Substitutions in a minibinder against a Flavobacterium winged helix-turn-helix regulator

The target was a winged helix-turn-helix transcriptional regulator from Flavobacterium, possibly one domain of the full protein.

Target sequence: METKNNEQDPKWIAGVCKSEIGPVLDTLYVISSKWRIHIIVALISGNKRFGELKKGIPKIASKVLSQELKDMEQHGFIIKKNYSTSSLRVEYELTPYSQSIKPVINALRDFGRLHRDKIRMEIDIKEASKMKNKL

Starting binder sequence: SFLPGETEDEFMMRIWTEIILPLIMSIAKKHGLTYLQAEEFIDVLMERVKGKPIILEILERVKEKVKEMRNQ

Predicted starting complex, target first:
């Protein structure tokens, strides 16, 4: 039963656009964090180990990367794959759900490449220095 | 590329708005929504993010862009 809120929503939303709300909110979750965009972009081309992610994301501290990976796993964006043949075989993978928004992520990646240094640096500065209202 | 006189905050907000607006319009096109219905969809999103002021501001700016498109 889906009556928990939003009786003010237009009725057509429930029949037409309800399935779009989650993906849009997830996109907003991703772009509001300086590190989540980098992590998703790194994983689009395939699974990565922790060290590969750290090496591919300039200036990220290991503790920050670990915290972001845990948060993204809890939000359903990535899964941690453990290959039992070696402890060095832990890889991170985009979930099938995350891959379903891949065209949006690819558009962000393409747009970001044209402005990558400025966009990344601006996001990093803004998020790191003055983001006080993270709840 | 900053616009002349643009602060870093204005630049970031402009970029985020430029990313989300095409997403919203793609959804509107997919479902045959009018501009007014696209604005209503944005209102629904804004209700879900009331406790996140940066995201709310992005959506407010996207809604203003849609209103401008509707009035042209």
């Amino acid at each position: 039963m889906e009556t928990k809120n939003n009786e003010q929503d237009p009725k057509w939303i429930a029949g037409v656009c309800k399935s779009e709300i989650g993906p849009v909110l997830d996109t907003l979750y991703v772009i509001s964090s300086k590190w989540r965009i980098h992590i998703i972009v790194a994983l689009i081309s395939g699974n990565k180990r922790f060290g590969e992610l750290k090496k591919g994301i300039p200036k990220i501290a290991s503790k920050v990367l670990s915290q972001e990976l845990k948060d993204m796993e809890q939000h359903g964006f990535i899964i941690k794959k453990n290959y039992s043949t070696s402890s060095l075989r832990v890889e991170y993978e985009l979930t099938p759900y995350s891959q379903s928004i891949k065209p949006v992520i690819n558009a962000l990646r393409d747009f970001g490449r044209l402005h990558r240094d400025k966009i990344r640096m601006e996001i990093d500065i803004k998020e790191a220095s003055k983001m006080k209202n993270k709840l | 590329s900053f616009l002349p006189g643009e602060t870093e905050d204005e630049f970031m907000m402009r970029i985020w708005t430029e990313i989300i607006l095409p997403l919203i319009m793609s959804i509107a096109k997919k479902h045959g929504l009018t501009y007014l219905q696209a604005e209503e969809f944005i209102d629904v999103l804004m209700e879900r993010v009331k406790g996140k002021p940066i995201i709310l501001e992005i959506l407010e700016r996207v809604k203003e862009k849609v209103k401008e498109m509707r009035n042209q």

All structures and binding changes here came from a computational model judging predicted interfaces, and none was measured.

Trial 1 made I20L and R48K in the starting design, which served as the first template. Binder Ile20, in helix 1, had touched target Leu28 and Ile31, while Arg48, in helix 2, had lain against target Ile21 and Leu25. The predicted effect was strongly negative, and the variant could not be placed reliably on the target. Both changes were conservative, but lysine may have covered the hydrophobic patch less well than arginine with its broad guanidinium group.

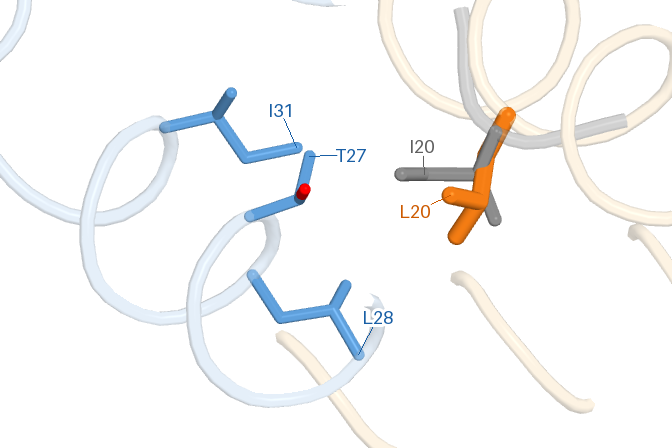
I20L laid onto the template's pose near target Thr27, Leu28 and Ile31, with the old side chain gray, the new one orange and target residues blue. Dashes in these pictures mark polar contacts in a single prediction; the description keeps to bonds found in a majority of the models.

Trial 2 paired E8K with F41M. Binder Glu8, in helix 1, had no consistent partner, whereas Phe41, in helix 2, reached target Ile13, Cys17, Glu20 and Val24. Computed binding went down sharply, leaving the binding mode uncertain. A flexible methionine probably filled this site less well than a rigid ring, although the charge reversal could have contributed.

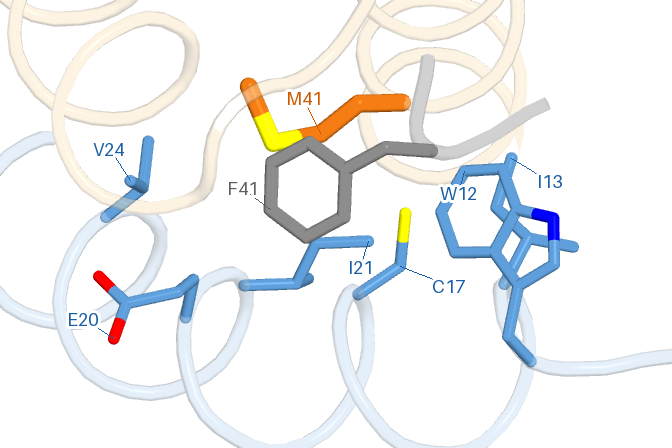
F41M with target Ile13, Cys17, Glu20 and Val24.

Trial 3 put I27Y and H31L into helix 1. Both original residues touched target Glu20, and His31 also hydrogen-bonded to it and contacted target Val16. This was a much poorer predicted binder, with no dependable placement. Leucine could not donate the hydrogen bond, and tyrosine at 27 may have crowded the site.

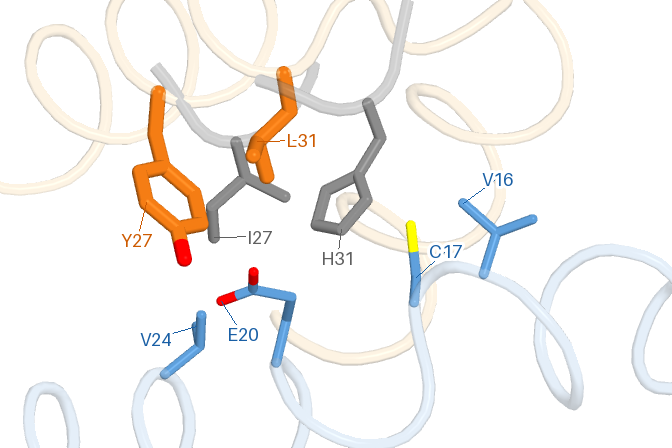
H31L and I27Y laid onto the template's pose near target Val16, Glu20 and Val24.

Trial 4 combined H31K with L59M, replacing the histidine bonded to target Glu20 and a helix 3 leucine resting on target Leu28. Computed binding fell a long way, and no clear complex emerged. Lysine can in principle pair with glutamate, so the loss suggested that ring shape mattered at 31, unless the methionine was responsible.

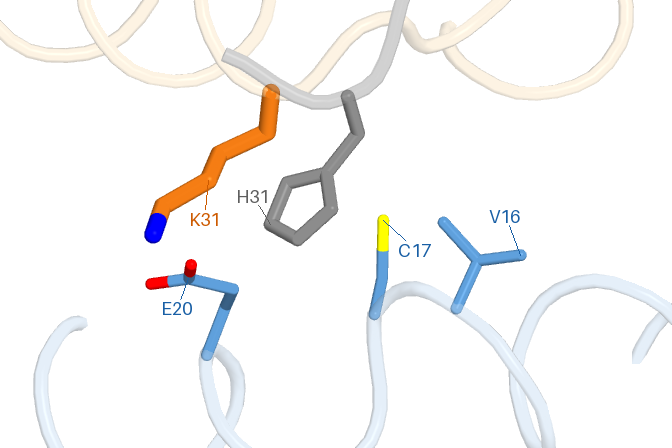
H31K laid onto the template's pose near target Val16, Cys17 and Glu20.

Trial 5 made E18V and K30E in helix 1. Binder Glu18 had no lasting contact with the target, and Lys30 formed a salt bridge with target Glu20. The predicted effect was heavily negative, with the binder's position left in doubt. The likeliest cause was that an attractive charge pair had become a repulsive one.

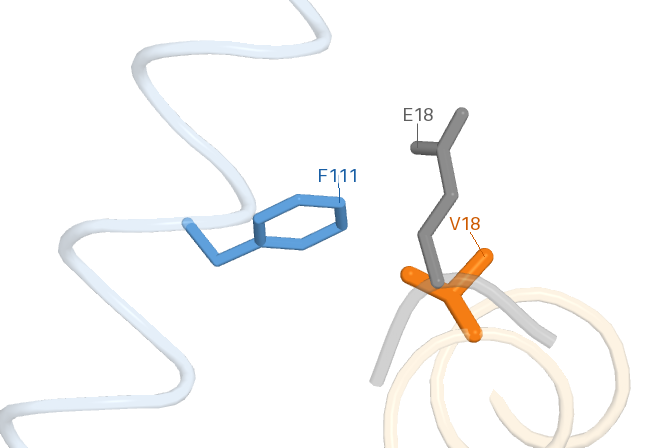
E18V with target Phe111.

Trial 6 introduced D9L, E18I and I19V, all in helix 1. Of the original residues, only Ile19 consistently met the target, at Leu108. The variant was a far poorer predicted binder and did not dock convincingly. Valine may have been too short for that hydrophobic contact, and replacing the acids with nonpolar groups may have disfavored the helix's exposed surface.

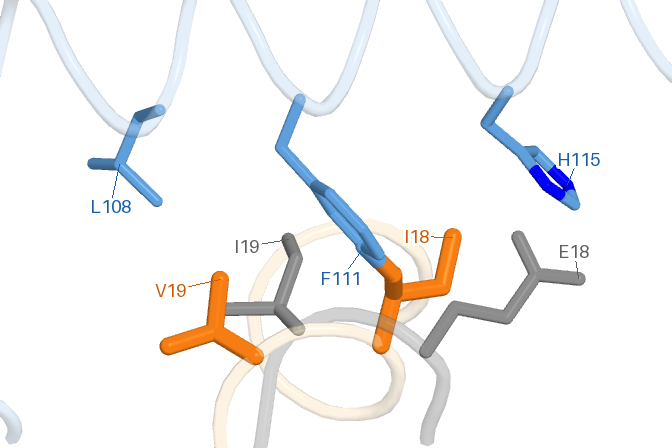
I19V and E18I with target Leu108, Phe111 and His115.

Trial 7 brought together S1T, E40Y and I55N. Binder Ser1 made a backbone hydrogen bond to target His115, Glu40 in helix 2 leaned on target Trp12, and Ile55 in helix 3 touched target Leu28 and Ser32. Computed binding dropped steeply, and the arrangement of the chains was unresolved. Short, polar asparagine plausibly made a poor cover for Leu28, though the bulky tyrosine was also a suspect.

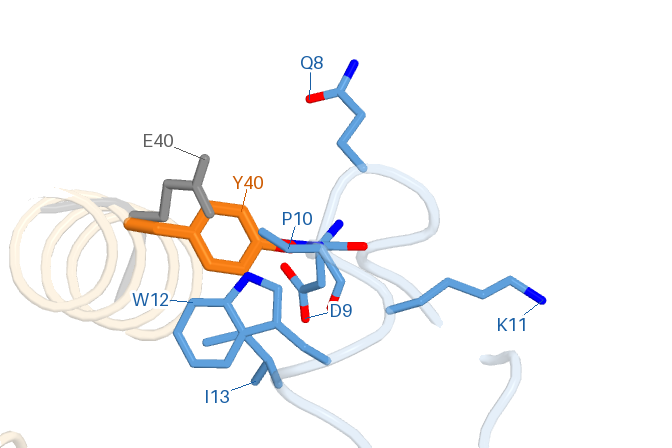
E40Y laid onto the template's pose near target Lys11, Trp12 and Ile13.

Trial 8 tested D9I with I27L. Binder Asp9 had no regular target partner, and Ile27 sat against target Glu20. The predicted effect was again strongly negative, without a trustworthy complex. The contacts did not explain so large a loss, though this was another failure involving a nonpolar residue at 9 and another involving a change at 27.

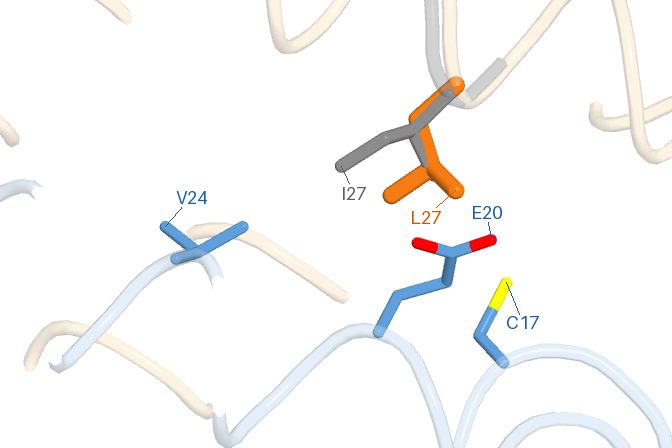
I27L laid onto the template's pose near target Cys17, Glu20 and Val24.

Trial 9 made M12G, L45R and R48E. Binder Met12, in helix 1, had no stable target contact. In helix 2, Leu45 covered target Ile21, Val24 and Leu25, and Arg48 shared Ile21 and Leu25. A much poorer predicted binder resulted, with no well-defined position. Forcing a charge into the middle of a hydrophobic patch was probably costly, and glycine tends to destabilize helices.

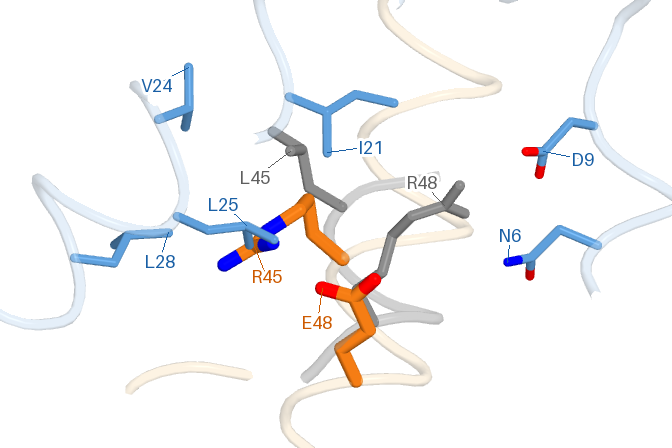
L45R and R48E laid onto the template's pose near target Ile21, Val24 and Leu25.

Trial 10 combined S1Y, M12L and E40D. Binder Ser1 had the backbone bond to target His115, Met12 had no steady partner, and Glu40 touched target Trp12. Computed binding went down, and the placement became unreliable. Aspartate might have fallen short of the tryptophan, but the contacts did not single out a cause.

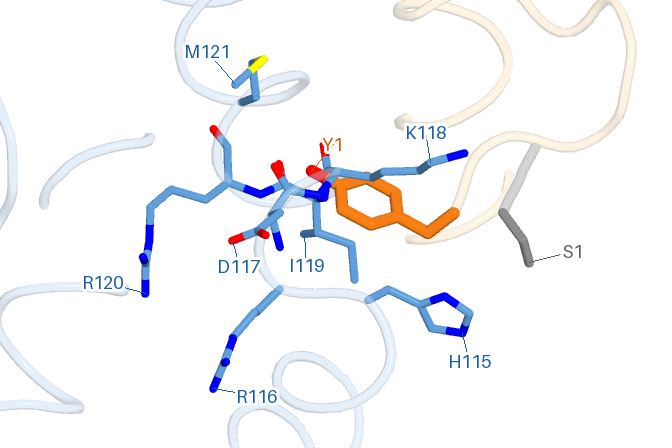
S1Y laid onto the template's pose near target His115, Lys118 and Ile119.

Trial 11 made W16R in helix 1 and V44I in helix 2. Binder Trp16 had rested on target Ile31, and Val44 on target Ile13. The predicted effect was positive, and this variant became the template. Arg16 lay along target Ile31 and Ser32 and hydrogen-bonded to the backbone of both, while Ile44 met target Cys17. The binder shifted, bringing its Phe11 to target Phe111, Leu33 to Val16 and Ile58 to Leu28. Arginine probably suited the end of this target helix, where backbone carbonyls tend to be free to accept hydrogen bonds, though its share of the gain was not isolated.

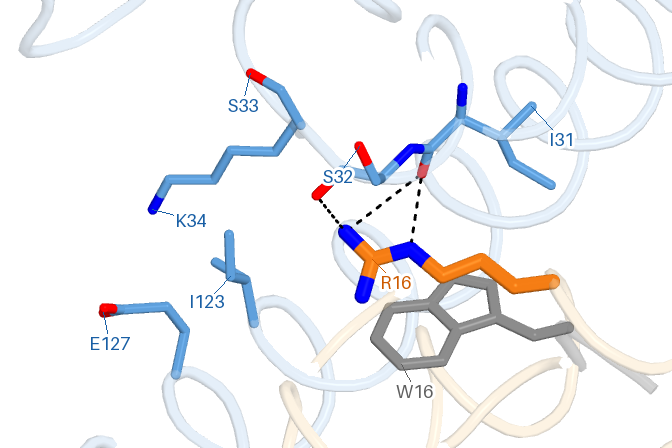
W16R with target Ile31, Ser32, Ser33 and Lys34.

Trial 12 placed I15M and I20Y in the new template. Binder Ile15 had touched target Phe111, and Ile20 target Leu28 and Ile31. Computed binding went down markedly. Met15 kept Phe111, and Tyr20 kept the old partners while adding contact with target Val24 and hydrogen bonds to its backbone and to Thr27. However, the binder moved, so that its Phe11 left target Phe111 and its Leu23 left target Val24 and Thr27. The large ring seemed to have won its bonds at the expense of the surrounding fit.

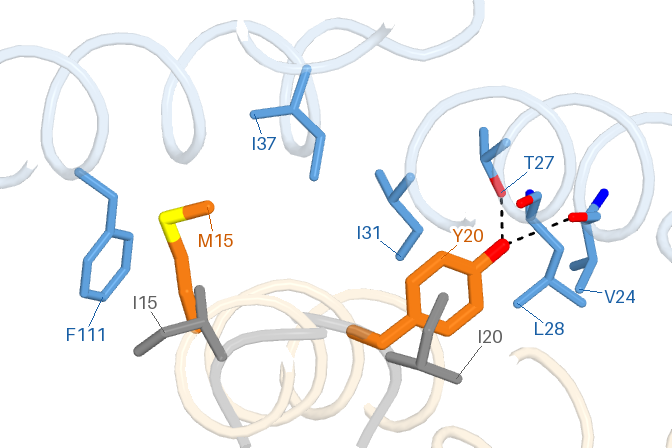
I20Y and I15M with target Val24, Thr27, Leu28, Ile31 and Phe111.

Trial 13 paired F2N with H31Y. Binder Phe2, in the N-terminal loop, lay against target Lys118, and His31 still touched target Val16 and bonded to Glu20. The predicted effect was roughly neutral, so the template stayed. Asn2 only grazed target His115, but Tyr31 reproduced the histidine's contacts, including the hydrogen bond. Set beside the leucine and lysine variants, this suggested that position 31 favored a ring carrying a donor.

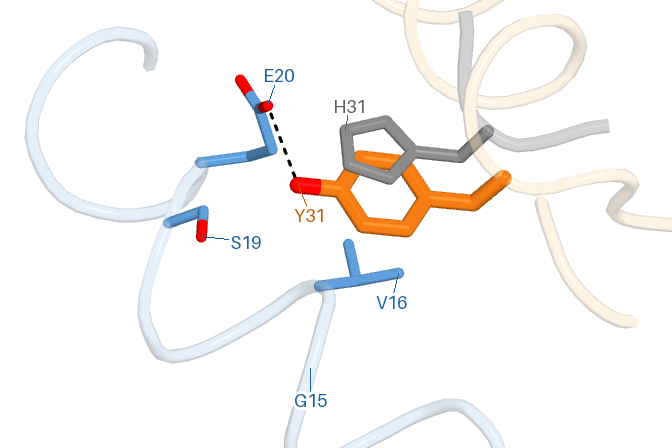
H31Y with target Val16, Ser19 and Glu20.

Trial 14 shortened side chains with I20V and E40D. Binder Ile20 had contacted target Leu28 and Ile31, and Glu40 target Trp12. Computed binding hardly moved, and neither substitution was kept. Val20 retained only Leu28, Asp40 had no consistent partner, and binder Phe41 lost target Ile21. These contacts appeared dispensable in this template, which also weakened the case against E40D in trial 10.

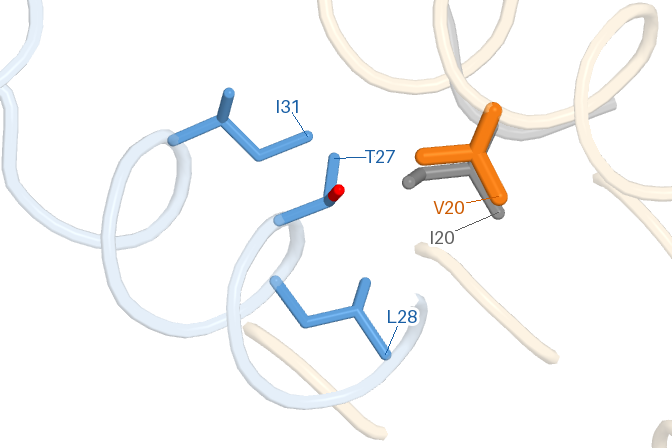
I20V with target Thr27, Leu28 and Ile31.

Trial 15 made E8S and R16L. Binder Glu8 only brushed target His115, while Arg16 held the backbone of target Ile31 and Ser32. This was a far poorer predicted binder, and its location on the target was uncertain. Leucine offered no side-chain donor, so losing those hydrogen bonds was the likelier cause. Tryptophan had managed without them in the starting design, perhaps through its larger surface.

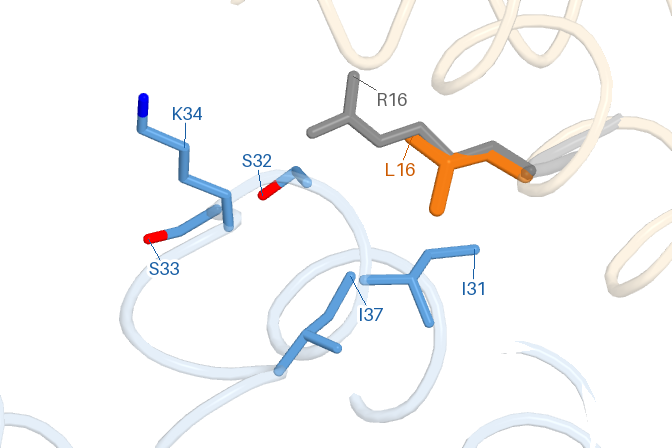
R16L laid onto the template's pose near target Ile31, Ser32 and Ser33.

Trial 16 combined R16P with F41L. Binder Arg16 bonded to target Ile31 and Ser32, and Phe41 by then spanned target Val16, Glu20, Ile21 and Val24. The predicted effect was severely negative, with no credible docking. Proline removed the donors and probably distorted helix 1, while leucine, like methionine earlier, gave up the broad ring at 41. Either might have been enough.

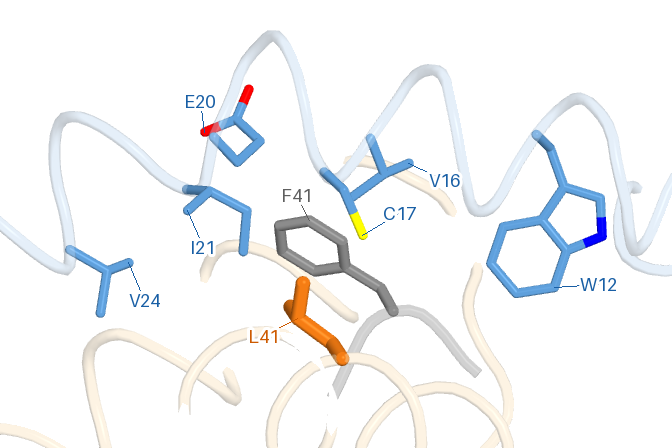
F41L with target Val16, Glu20, Ile21 and Val24.

Trial 17 introduced M46I and I55K. Binder Met46, in helix 2, had no regular target contact, and Ile55 touched target Leu28 and Ser32. Computed binding went up, and both substitutions entered the template. Ile46 still had no steady partner, and Lys55 kept the same ones as isoleucine. Binder His31 gained target Cys17 and Ile44 traded Cys17 for Ala14, while binder Leu33 lost target Val16 and Phe41 lost Val24. Unlike asparagine, lysine could plausibly cover Leu28 with its long aliphatic stem and leave its polar tip in solvent, but the contacts did not clearly explain the gain.

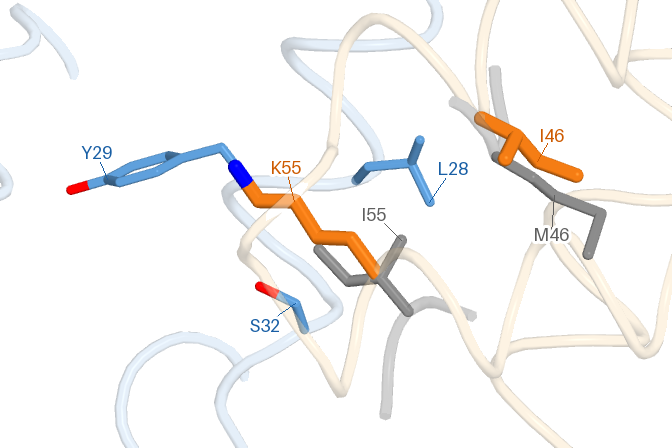
I55K and M46I with target Leu28, Tyr29 and Ser32.

Trial 18 made D9E, I20L and E40I. Binder Asp9 had no consistent partner, Ile20 touched target Thr27, Leu28 and Ile31, and Glu40 only skimmed target Ile13. The variant was a better predicted binder and became the template. Glu9 remained without a steady contact, Leu20 touched just Leu28, and Ile40 settled against target Trp12. Binder Phe41 regained target Val24, and Ile58 reached target Ile31. A nonpolar neighbor for the tryptophan was a plausible source of the gain, although it was not tested alone. Since I20L was accommodated here, its failure in trial 1 probably reflected R48K or the different template.

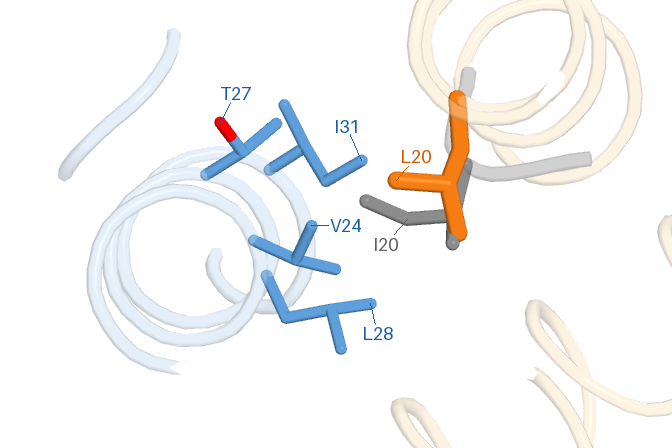
I20L with target Val24, Thr27, Leu28 and Ile31.

That variant was the best overall, a far better predicted binder than the start, with a confidently modelled interface. It carried D9E, W16R, I20L, E40I, V44I, M46I and I55K.

Final binder sequence: SFLPGETEEEFMMRIRTEILLPLIMSIAKKHGLTYLQAEIFIDILIERVKGKPIKLEILERVKEKVKEMRNQ

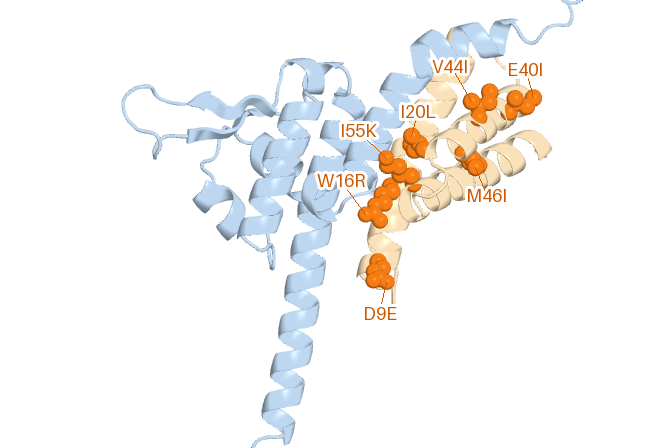
The whole final complex, with the target pale blue, the binder pale orange and side chains that differ from the start shown as orange spheres.

For this target, the predictions favored a broad hydrophobic binder face with a few well-placed polar groups, though every substitution was tested alongside others. Binder Phe41, Ile44 and Leu45 covered the target stretch from Val16 to Leu25, with an aromatic ring apparently preferred at 41 and Arg48 lying over Leu25. Target Leu28 was surrounded by binder positions 20, 55, 58 and 59, where modest aliphatic residues worked at 20 and lysine's long stem served at 55. Binder Phe11, Met12 and Ile15 met target Phe111, Ile19 reached target Ile31, Val104 and Ala107, and Ile40 joined Leu33 and Gln37 at target Trp12.

The favored polar groups were arginine at binder position 16, bonding to the backbone of target Ile31 and Ser32, and Lys30 with histidine or tyrosine at 31, both engaging target Glu20 beside binder Ile27. The predictions argued against an acid at 30, a charge at 45, a bulky ring at 20, leucine or proline at 16, and nonpolar replacements for the acids at 9 and 18. Extra hydrogen bonds did not appear worth having when they displaced the neighboring hydrophobic contacts.